# Fitting a minibinder to a DUF4325 protein

The starting design is a 75-residue minibinder with three helices. Helix 1 lies along target loops, helix 2 meets the target's aromatic C-terminal end, and helix 3 touches both regions. The target is a DUF4325 domain-containing protein from unclassified Methanosarcinaceae, possibly just one domain of it.

Target sequence: MNKLNVRQIVNDGMGVMSTDGKKVYAEIKREIEKNGKAIVSFKDFEIVTGNFLNGIVWKFPEDFNGKNINDLIEFVDISDGNRKLICSALRDAELCYRYPKEYEEIMNQFWEEFY

Starting binder: SEDINKILKEELFSILAYAYVVEHTKKTLRKIIRQLKTVLKQLEDNNGPKETIDDAKGGVLEYVRKYESKFGEKF

Folding the sequences together gives this model.
């Protein structure tokens, strides 16, 4: 069972933009489909943003509906703080998947103040 | 133009990377949010790529939420 190395996949020392997170997700999805589980290492990869982490997890509920992420993905070599950020991003992704209309209403209210 | 949108994407990247490492006070979070709002408006005015605009919006949302959670007041 191969470890996916986030630093190697991103080819950079930090994860800032959502497109890099989506590259990591593509490898995670491939590994789950091939081996039933993905082990994902954040070794030497501390700086992450909400955009990057959403890129990793946003489509998981849709692509693997009804499955527990803890059965399919294990994150290793990750700080406690960043582990909490990933969990929060997944919770948001699950809420949007389950309650898309309510999620959209909250986002529309937030952005109304800008425009 | 594509050159302007590349510069704006690089600016967005820099703001978000810096925001991760800086101490989060009222002053630093207000600055981060204002910089993100400015980049977001510039991207929209220059018809920037959708994914970059979405990342700028994600940044604004993330740091407004952090400000409100940390200080108990609306930004």
């Amino acid at each position: 069972m191969n470890k996916l190395n986030v630093r190697q996949i991103v080819n950079d020392g930090m994860g800032v933009m959502s497109t890099d997170g989506k590259k990591v997700y593509a490898e995670i999805k491939r590994e789950i489909e091939k081996n039933g589980k993905a082990i994902v290492s954040f070794k030497d990869f501390e700086i992450v943003t909400g955009n990057f982490l959403n890129g990793i997890v946003w489509k998981f509920p849709e692509d693997f509906n009804g499955k527990n992420i803890n059965d399919l993905i294990e994150f290793v070599d990750i700080s406690d703080g960043n582990r909490k950020l990933i969990c929060s991003a997944l919770r948001d992704a699950e809420l949007c998947y389950r309650y898309p209309k309510e999620y959209e209403e909250i986002m529309n209210q937030f952005w109304e103040e800008f425009y | 133009s594509e050159d302007i949108n590349k510069i704006l994407k690089e600016e967005l990247f820099s703001i978000l990377a810096y925001a991760y490492v800086v101490e989060h006070t009222k002053k630093t979070l207000r600055k981060i949010i204002r910089q993100l709002k400015t980049v977001l408006k510039q991207l929209e005015d220059n018809n920037g790529p959708k994914e970059t605009i979405d990342d700028a919006k994600g940044g604004v949302l993330e740091y407004v939420r952090k400000y409100e959670s940390k200080f108990g007041e609306k930004f």

Nothing here is measured: all structures and effects on binding come from a model. Each candidate makes one substitution in the incumbent, the best binder so far, and replaces it only if predicted binding improves.

## Helix 3 and the aromatic patch

Binder Leu61, in helix 3, rests against target Met107 and Phe110. What does p.Leu61Gln do?

Prediction: Binding is greatly reduced. Gln61 touches target Phe110 and Trp111 but leaves Met107, and binder Val21 loses target Ile47. A polar amide probably suits this oily surface poorly.

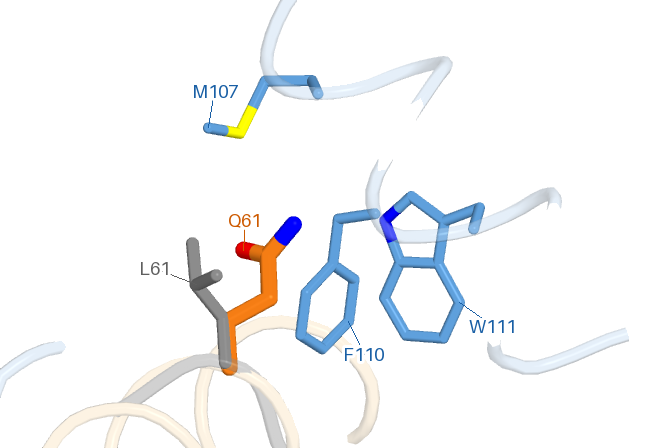
The p.Leu61Gln site with target Met107, Phe110 and Trp111; close-ups show the old side chain gray, the new one orange and target residues blue. Here and below, any dashes link polar atoms that lie close in one sampled model; a bond that most other predictions lack is treated as absent in the text.

Nearby, binder Lys57 lies against target Trp111. How does p.Lys57Ala fare?

Prediction: The substitution is strongly deleterious. Ala57 still touches Trp111, while binder Val21 loses target Ile47. A methyl group may cover the ring less well than lysine's long chain.

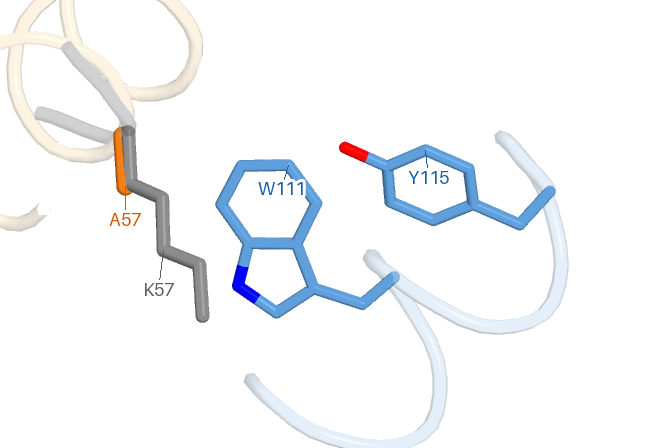
The p.Lys57Ala site with target Trp111 and Tyr115.

## Helix 1 and the Met14–Met17 loop

Binder Lys9, in helix 1, leans on target Met17. What follows from p.Lys9Leu?

Prediction: The candidate is far less likely to bind. Leu9 only grazes Met17, and binder Tyr20 and Val21 lose packing with target Glu46 and Ile47, respectively. The branched side chain may shift the helix.

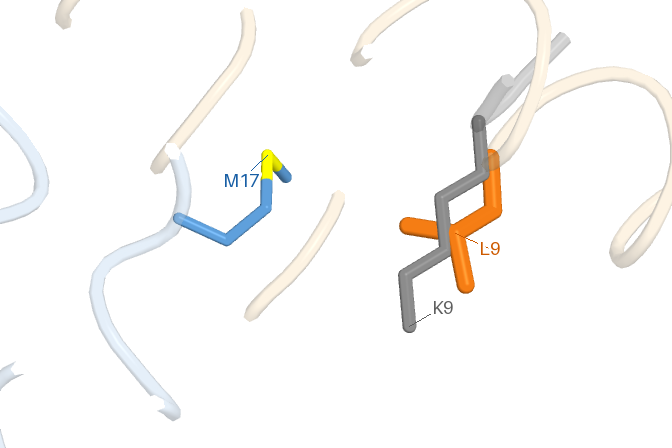
The p.Lys9Leu site with target Met17.

Binder Phe13 covers target Met14, Val16 and Met17. Does p.Phe13Tyr change anything?

Prediction: Binding is essentially unchanged. Tyr13 keeps that packing and adds a hydrogen bond to target Asp12. The bond may merely repay the cost of taking these groups out of water.

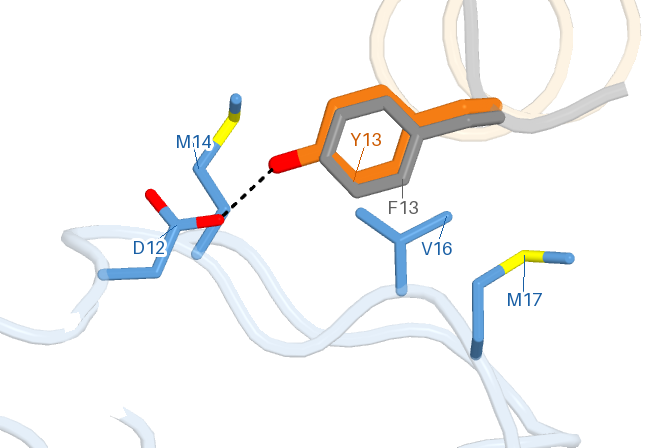
The p.Phe13Tyr site with target Asp12, Met14, Val16 and Met17.

A turn further on, binder Leu16 meets target Val16. What is the effect of p.Leu16Phe?

Prediction: Binding weakens sharply. Phe16 reaches target Met17 and Thr49 as well as Val16, but binder Tyr20 loses its hydrogen bonds and packing with target Glu46. The ring seems to gain contact at its neighbour's expense.

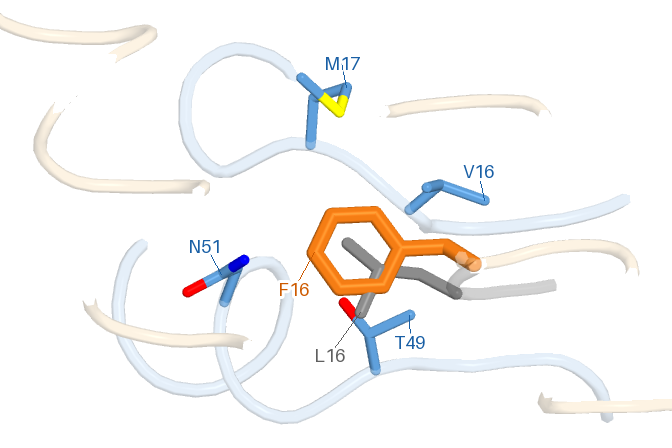
The p.Leu16Phe site with target Val16, Met17, Thr49 and Asn51.

## Helix 3 and the Ile47 contact

Back in helix 3, binder Lys57 flanks target Trp111. How does p.Lys57Trp compare?

Prediction: The candidate is much less likely to bind. Trp57 touches Trp111, but binder Glu44 loses its hydrogen bond to target Tyr115, and helix 1 loses packing on target Glu46 and Ile47. Since alanine also fares badly, lysine's slender reach or its charge may matter.

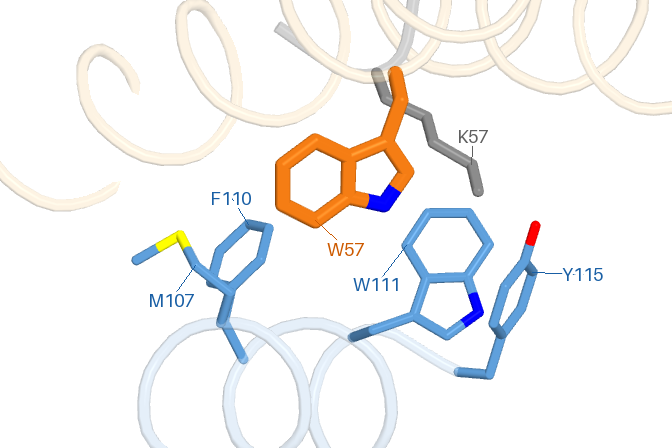
The p.Lys57Trp site with target Met107, Phe110, Trp111 and Tyr115.

Binder Asp55, in helix 3, nestles against target Met17, Ser18 and Asn51. It hydrogen-bonds to the side chain and backbone of Ser18 and, through its own backbone, to Asn51. What happens with p.Asp55Arg?

Prediction: Binding is severely reduced, and the model cannot place the binder reliably. A long, positive side chain is probably unable to replace a compact hydrogen-bond acceptor.

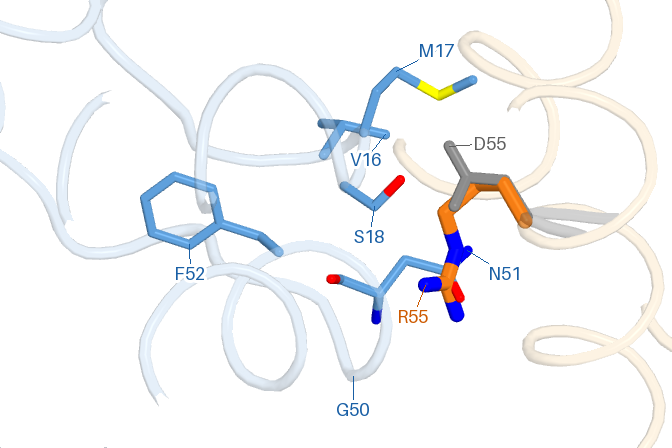
The p.Asp55Arg variant laid onto the incumbent's pose, with target Val16, Met17, Ser18, Gly50, Asn51 and Phe52.

In helix 1, binder Val21 touches target Ile47. What comes of p.Val21Gln?

Prediction: Binding is improved, and this candidate becomes the incumbent. Gln21 also packs against Ile47, so the contacts do not explain the gain. One possibility is that glutamine favors a helix more than β-branched valine does.

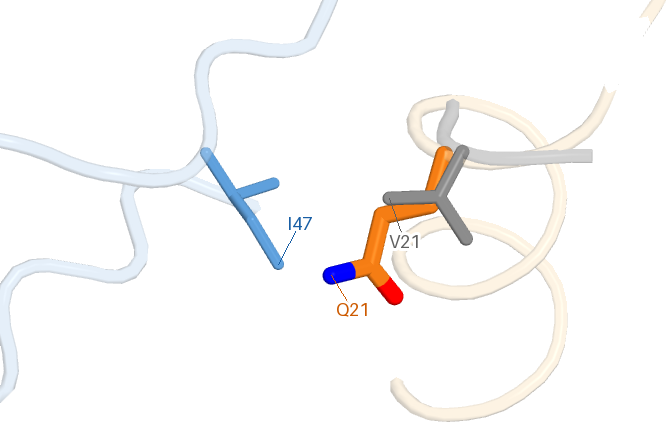
The p.Val21Gln site with target Ile47.

Binder Val64, in helix 3, sits on target Phe110. What does p.Val64Glu do to the incumbent?

Prediction: The change is highly deleterious, leaving the binder's position uncertain. A carboxylate against this nonpolar ring would probably lose water without finding a partner.

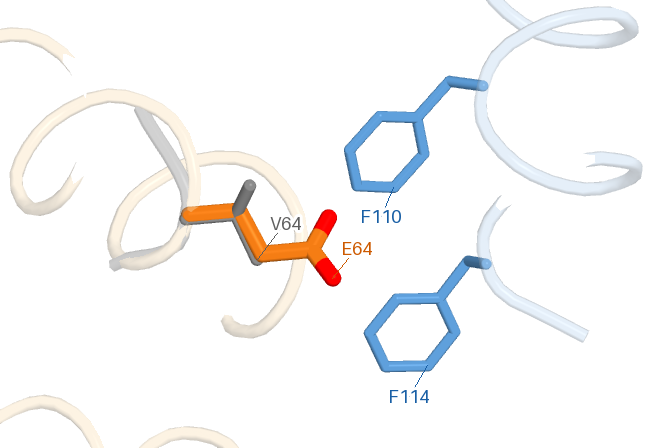
The p.Val64Glu variant laid onto the incumbent's pose, with target Phe110 and Phe114.

One turn earlier, binder Val60 fits among target Phe110, Trp111 and Phe114 in the starting design. How does p.Val60Asp fare?

Prediction: Binding is much weaker, and no dependable arrangement of the complex emerges. Burying a charge among aromatic rings is the likely cost, and aspartate is also a poor helix former.

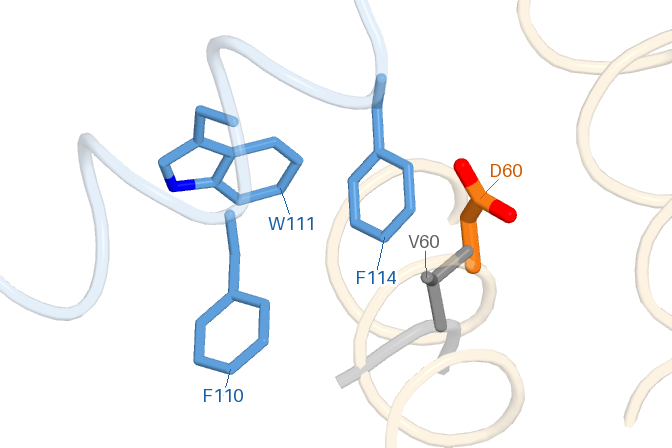
The p.Val60Asp site with target Phe110, Trp111 and Phe114.

## Helix 1 between the target loops

The ring of binder Phe13 spans target Met14, Val16 and Met17. What is the result of p.Phe13Ile?

Prediction: The substitution is beneficial and joins Gln21 in the incumbent. Ile13 keeps Val16 and Met17, while binder Ala17 takes over the contact with Met14. Binder Glu51 loses its salt bridge to target Lys22. A side chain smaller than phenylalanine or tyrosine may let the helix settle closer to the loop.

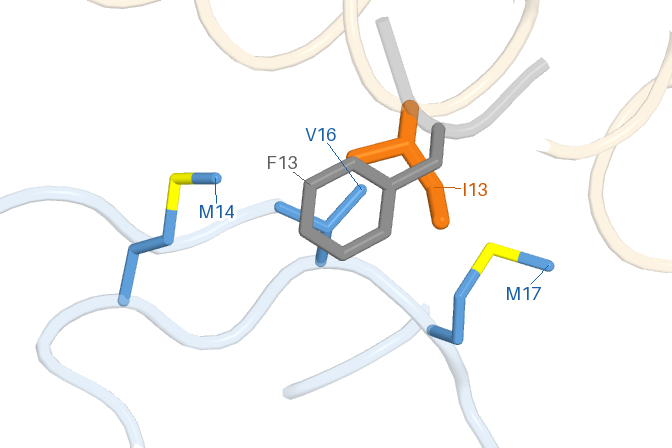
The p.Phe13Ile site with target Met14, Val16 and Met17.

With Ile13 and Gln21 in place, binder Leu16 still contacts target Val16. What does p.Leu16Phe do in this setting?

Prediction: Binding is again greatly reduced. Phe16 touches target Val16 and Thr49, and the salt bridge to target Lys22 returns. However, binder Tyr20 loses its packing on target Val48 and Asn82 and its hydrogen bond to Asn82. In both settings, extra bulk appears to dislodge Tyr20.

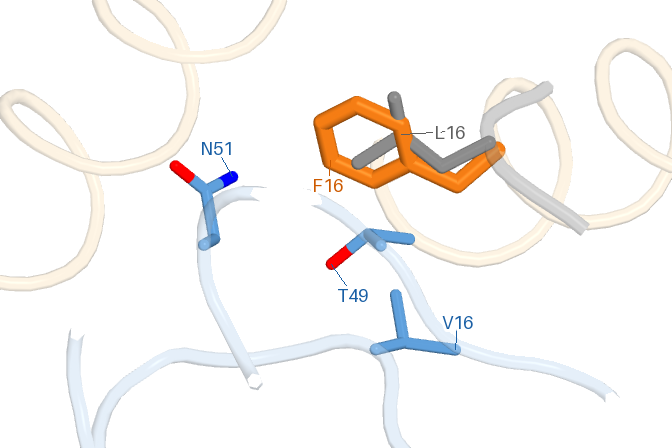
The p.Leu16Phe site in the updated binder, with target Val16, Thr49 and Asn51.

Binder Ala17 now lies against target Met14. What follows from p.Ala17Tyr?

Prediction: The candidate is far less likely to bind. Tyr17 reaches target Met14 and Ile47, and the Lys22 salt bridge reappears. Meanwhile binder Gln21 loses Ile47, and binder Tyr20 stops packing on target Asn82. The ring probably crowds a space that suits a small residue.

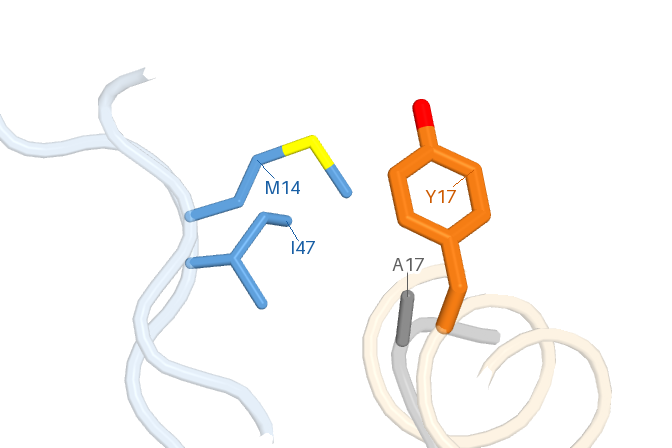
The p.Ala17Tyr site with target Met14 and Ile47.

## Packing and hydrogen bonds along helices 1 and 3

Binder Leu61 is in contact with target Met107 and Phe110. How does p.Leu61Phe compare?

Prediction: The substitution is neutral, so Leu61 stays. Phe61 keeps the same partners. Taken with the glutamine result, this suggests that nonpolar character matters more here than exact shape.

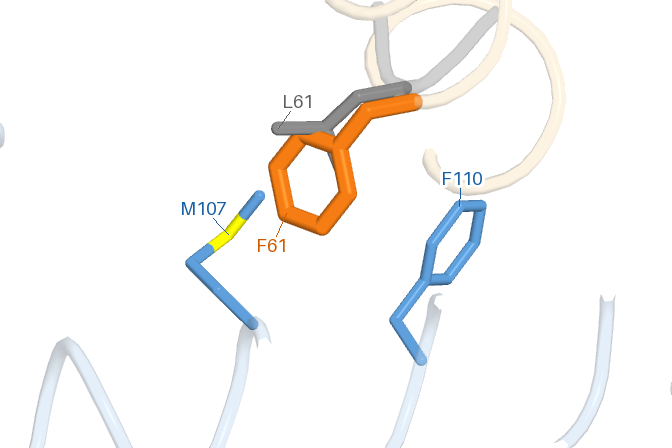
The p.Leu61Phe site with target Met107 and Phe110.

Binder Tyr20 packs against target Glu46, Ile47, Val48 and Asn82, and hydrogen-bonds to Asn82 and to the side chain and backbone of Glu46. What is the effect of p.Tyr20Gln?

Prediction: Binding weakens. Gln20 touches target Ile47, Val48 and Thr49 and hydrogen-bonds to the Val48 backbone, but gives up Glu46 and Asn82. Binder Ala17 loses target Met14, though the Lys22 salt bridge returns. Glutamine apparently replaces only part of what the ring and hydroxyl provide.

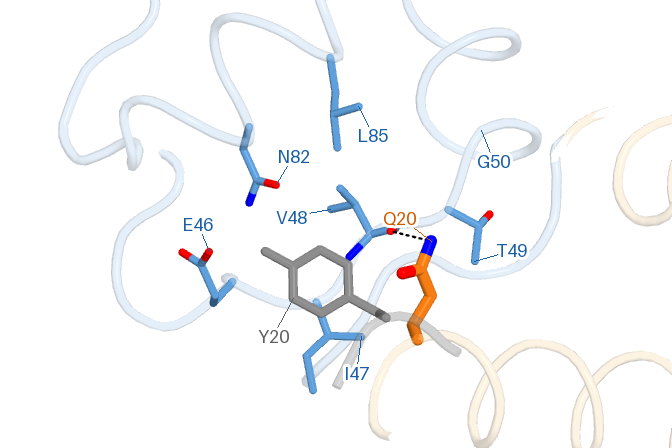
The p.Tyr20Gln site with target Glu46, Ile47, Val48, Thr49, Gly50, Asn82 and Leu85.

Binder Lys9 still rests on target Met17. What happens with p.Lys9Met?

Prediction: Binding is about the same, and Lys9 is retained. Met9 makes only glancing contact with Met17, as leucine does, so that contact cannot explain their different outcomes. A flexible, unbranched chain may matter more than charge, although the two candidates come from different incumbents.

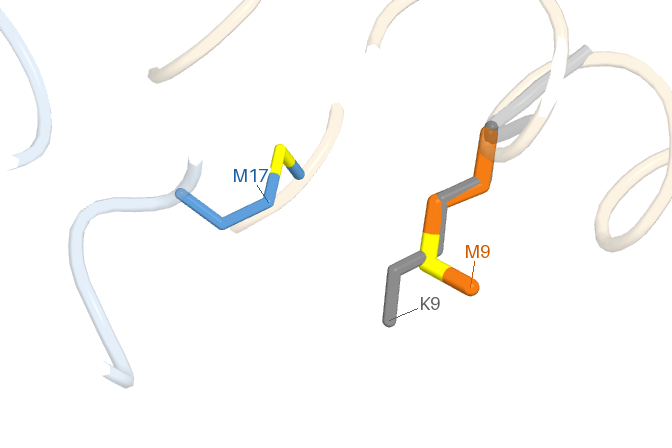
The p.Lys9Met site with target Met17.

Binder Asp55 holds its hydrogen bonds to target Ser18 and Asn51, beside Met17. What comes of p.Asp55Leu?

Prediction: The change is strongly deleterious. Leu55 packs on target Val16 and Asn51 without those bonds, and binder Lys9, Leu12 and Ile13 all lose target Met17. New contacts form from binder Leu16 to target Thr49, binder Glu51 to Met17, and the backbone of binder Asp54 to Asn51. Together with the arginine result, this suggests that the aspartate holds the binder in register.

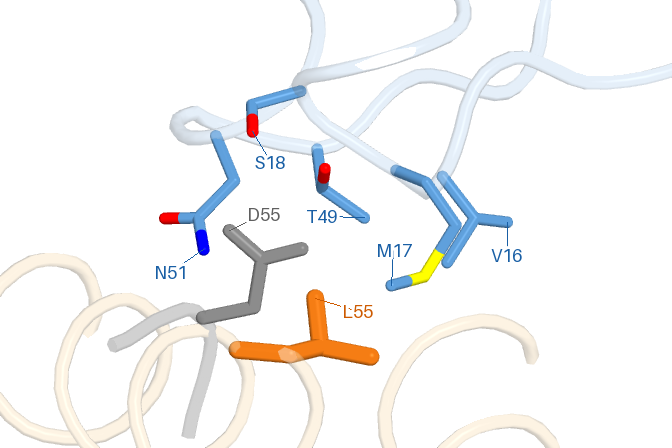
The p.Asp55Leu site with target Val16, Met17, Ser18, Thr49 and Asn51.

Binder Glu62, in helix 3, hydrogen-bonds to the backbone of target Gly50. How does p.Glu62Asp fare?

Prediction: Binding is effectively unchanged, so Glu62 remains. The shorter Asp62 loses the bond and just brushes target Gly50 and Asn51, which suggests that the bond contributes little.

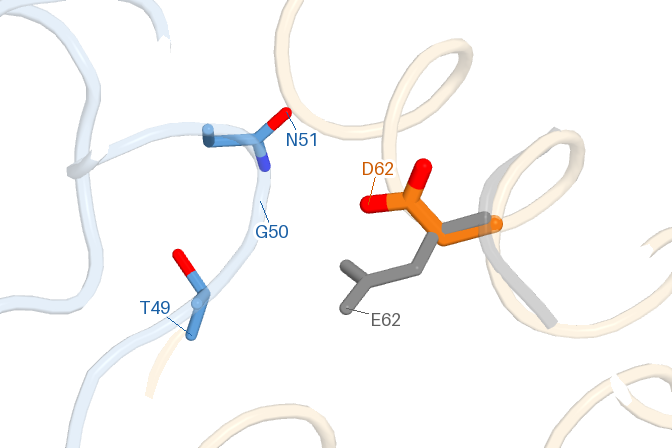
The p.Glu62Asp site with target Thr49, Gly50 and Asn51.

## What this target wants from a binder

The best design carries p.Val21Gln and p.Phe13Ile. It has a confidently modelled interface and is predicted to be far more likely to bind than the starting design.

Final binder: SEDINKILKEELISILAYAYQVEHTKKTLRKIIRQLKTVLKQLEDNNGPKETIDDAKGGVLEYVRKYESKFGEKF

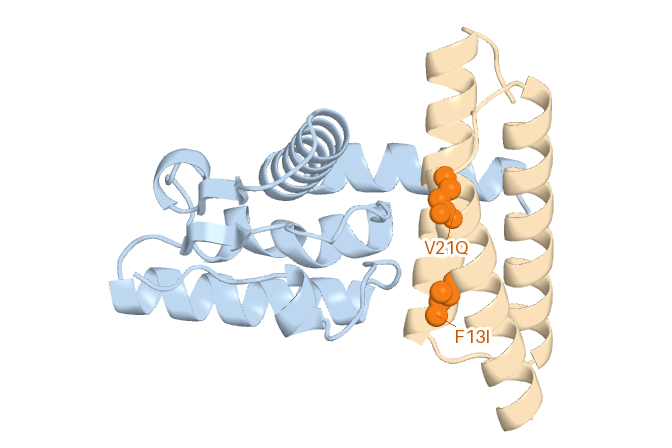
The whole final complex, with the target pale blue, the binder pale orange and the side chains that differ from the start as orange spheres.

Against target Met107, Phe110 and Trp111, the predictions favor nonpolar binder residues: valine at 60 and 64, and leucine or phenylalanine at 61. Lysine at 57 is preferred to either a tiny or a bulky replacement.

Along the target loops, they favor modest side chains on binder helix 1: isoleucine at 13, leucine at 16, alanine at 17 and glutamine at 21, with lysine or methionine at 9. The key polar contacts appear to run from binder Asp55 to target Ser18, and from binder Tyr20 to target Glu46 and Asn82. Binder position 62 accepts either acid, and the salt bridge to target Lys22 seems dispensable.

The predictions argue against acids at binder positions 60 and 64, glutamine at 61, leucine at 9, large rings at 16, 17 and 57, and giving up Asp55 or Tyr20. Added contacts bring no predicted benefit here when they come at the cost of those two anchors.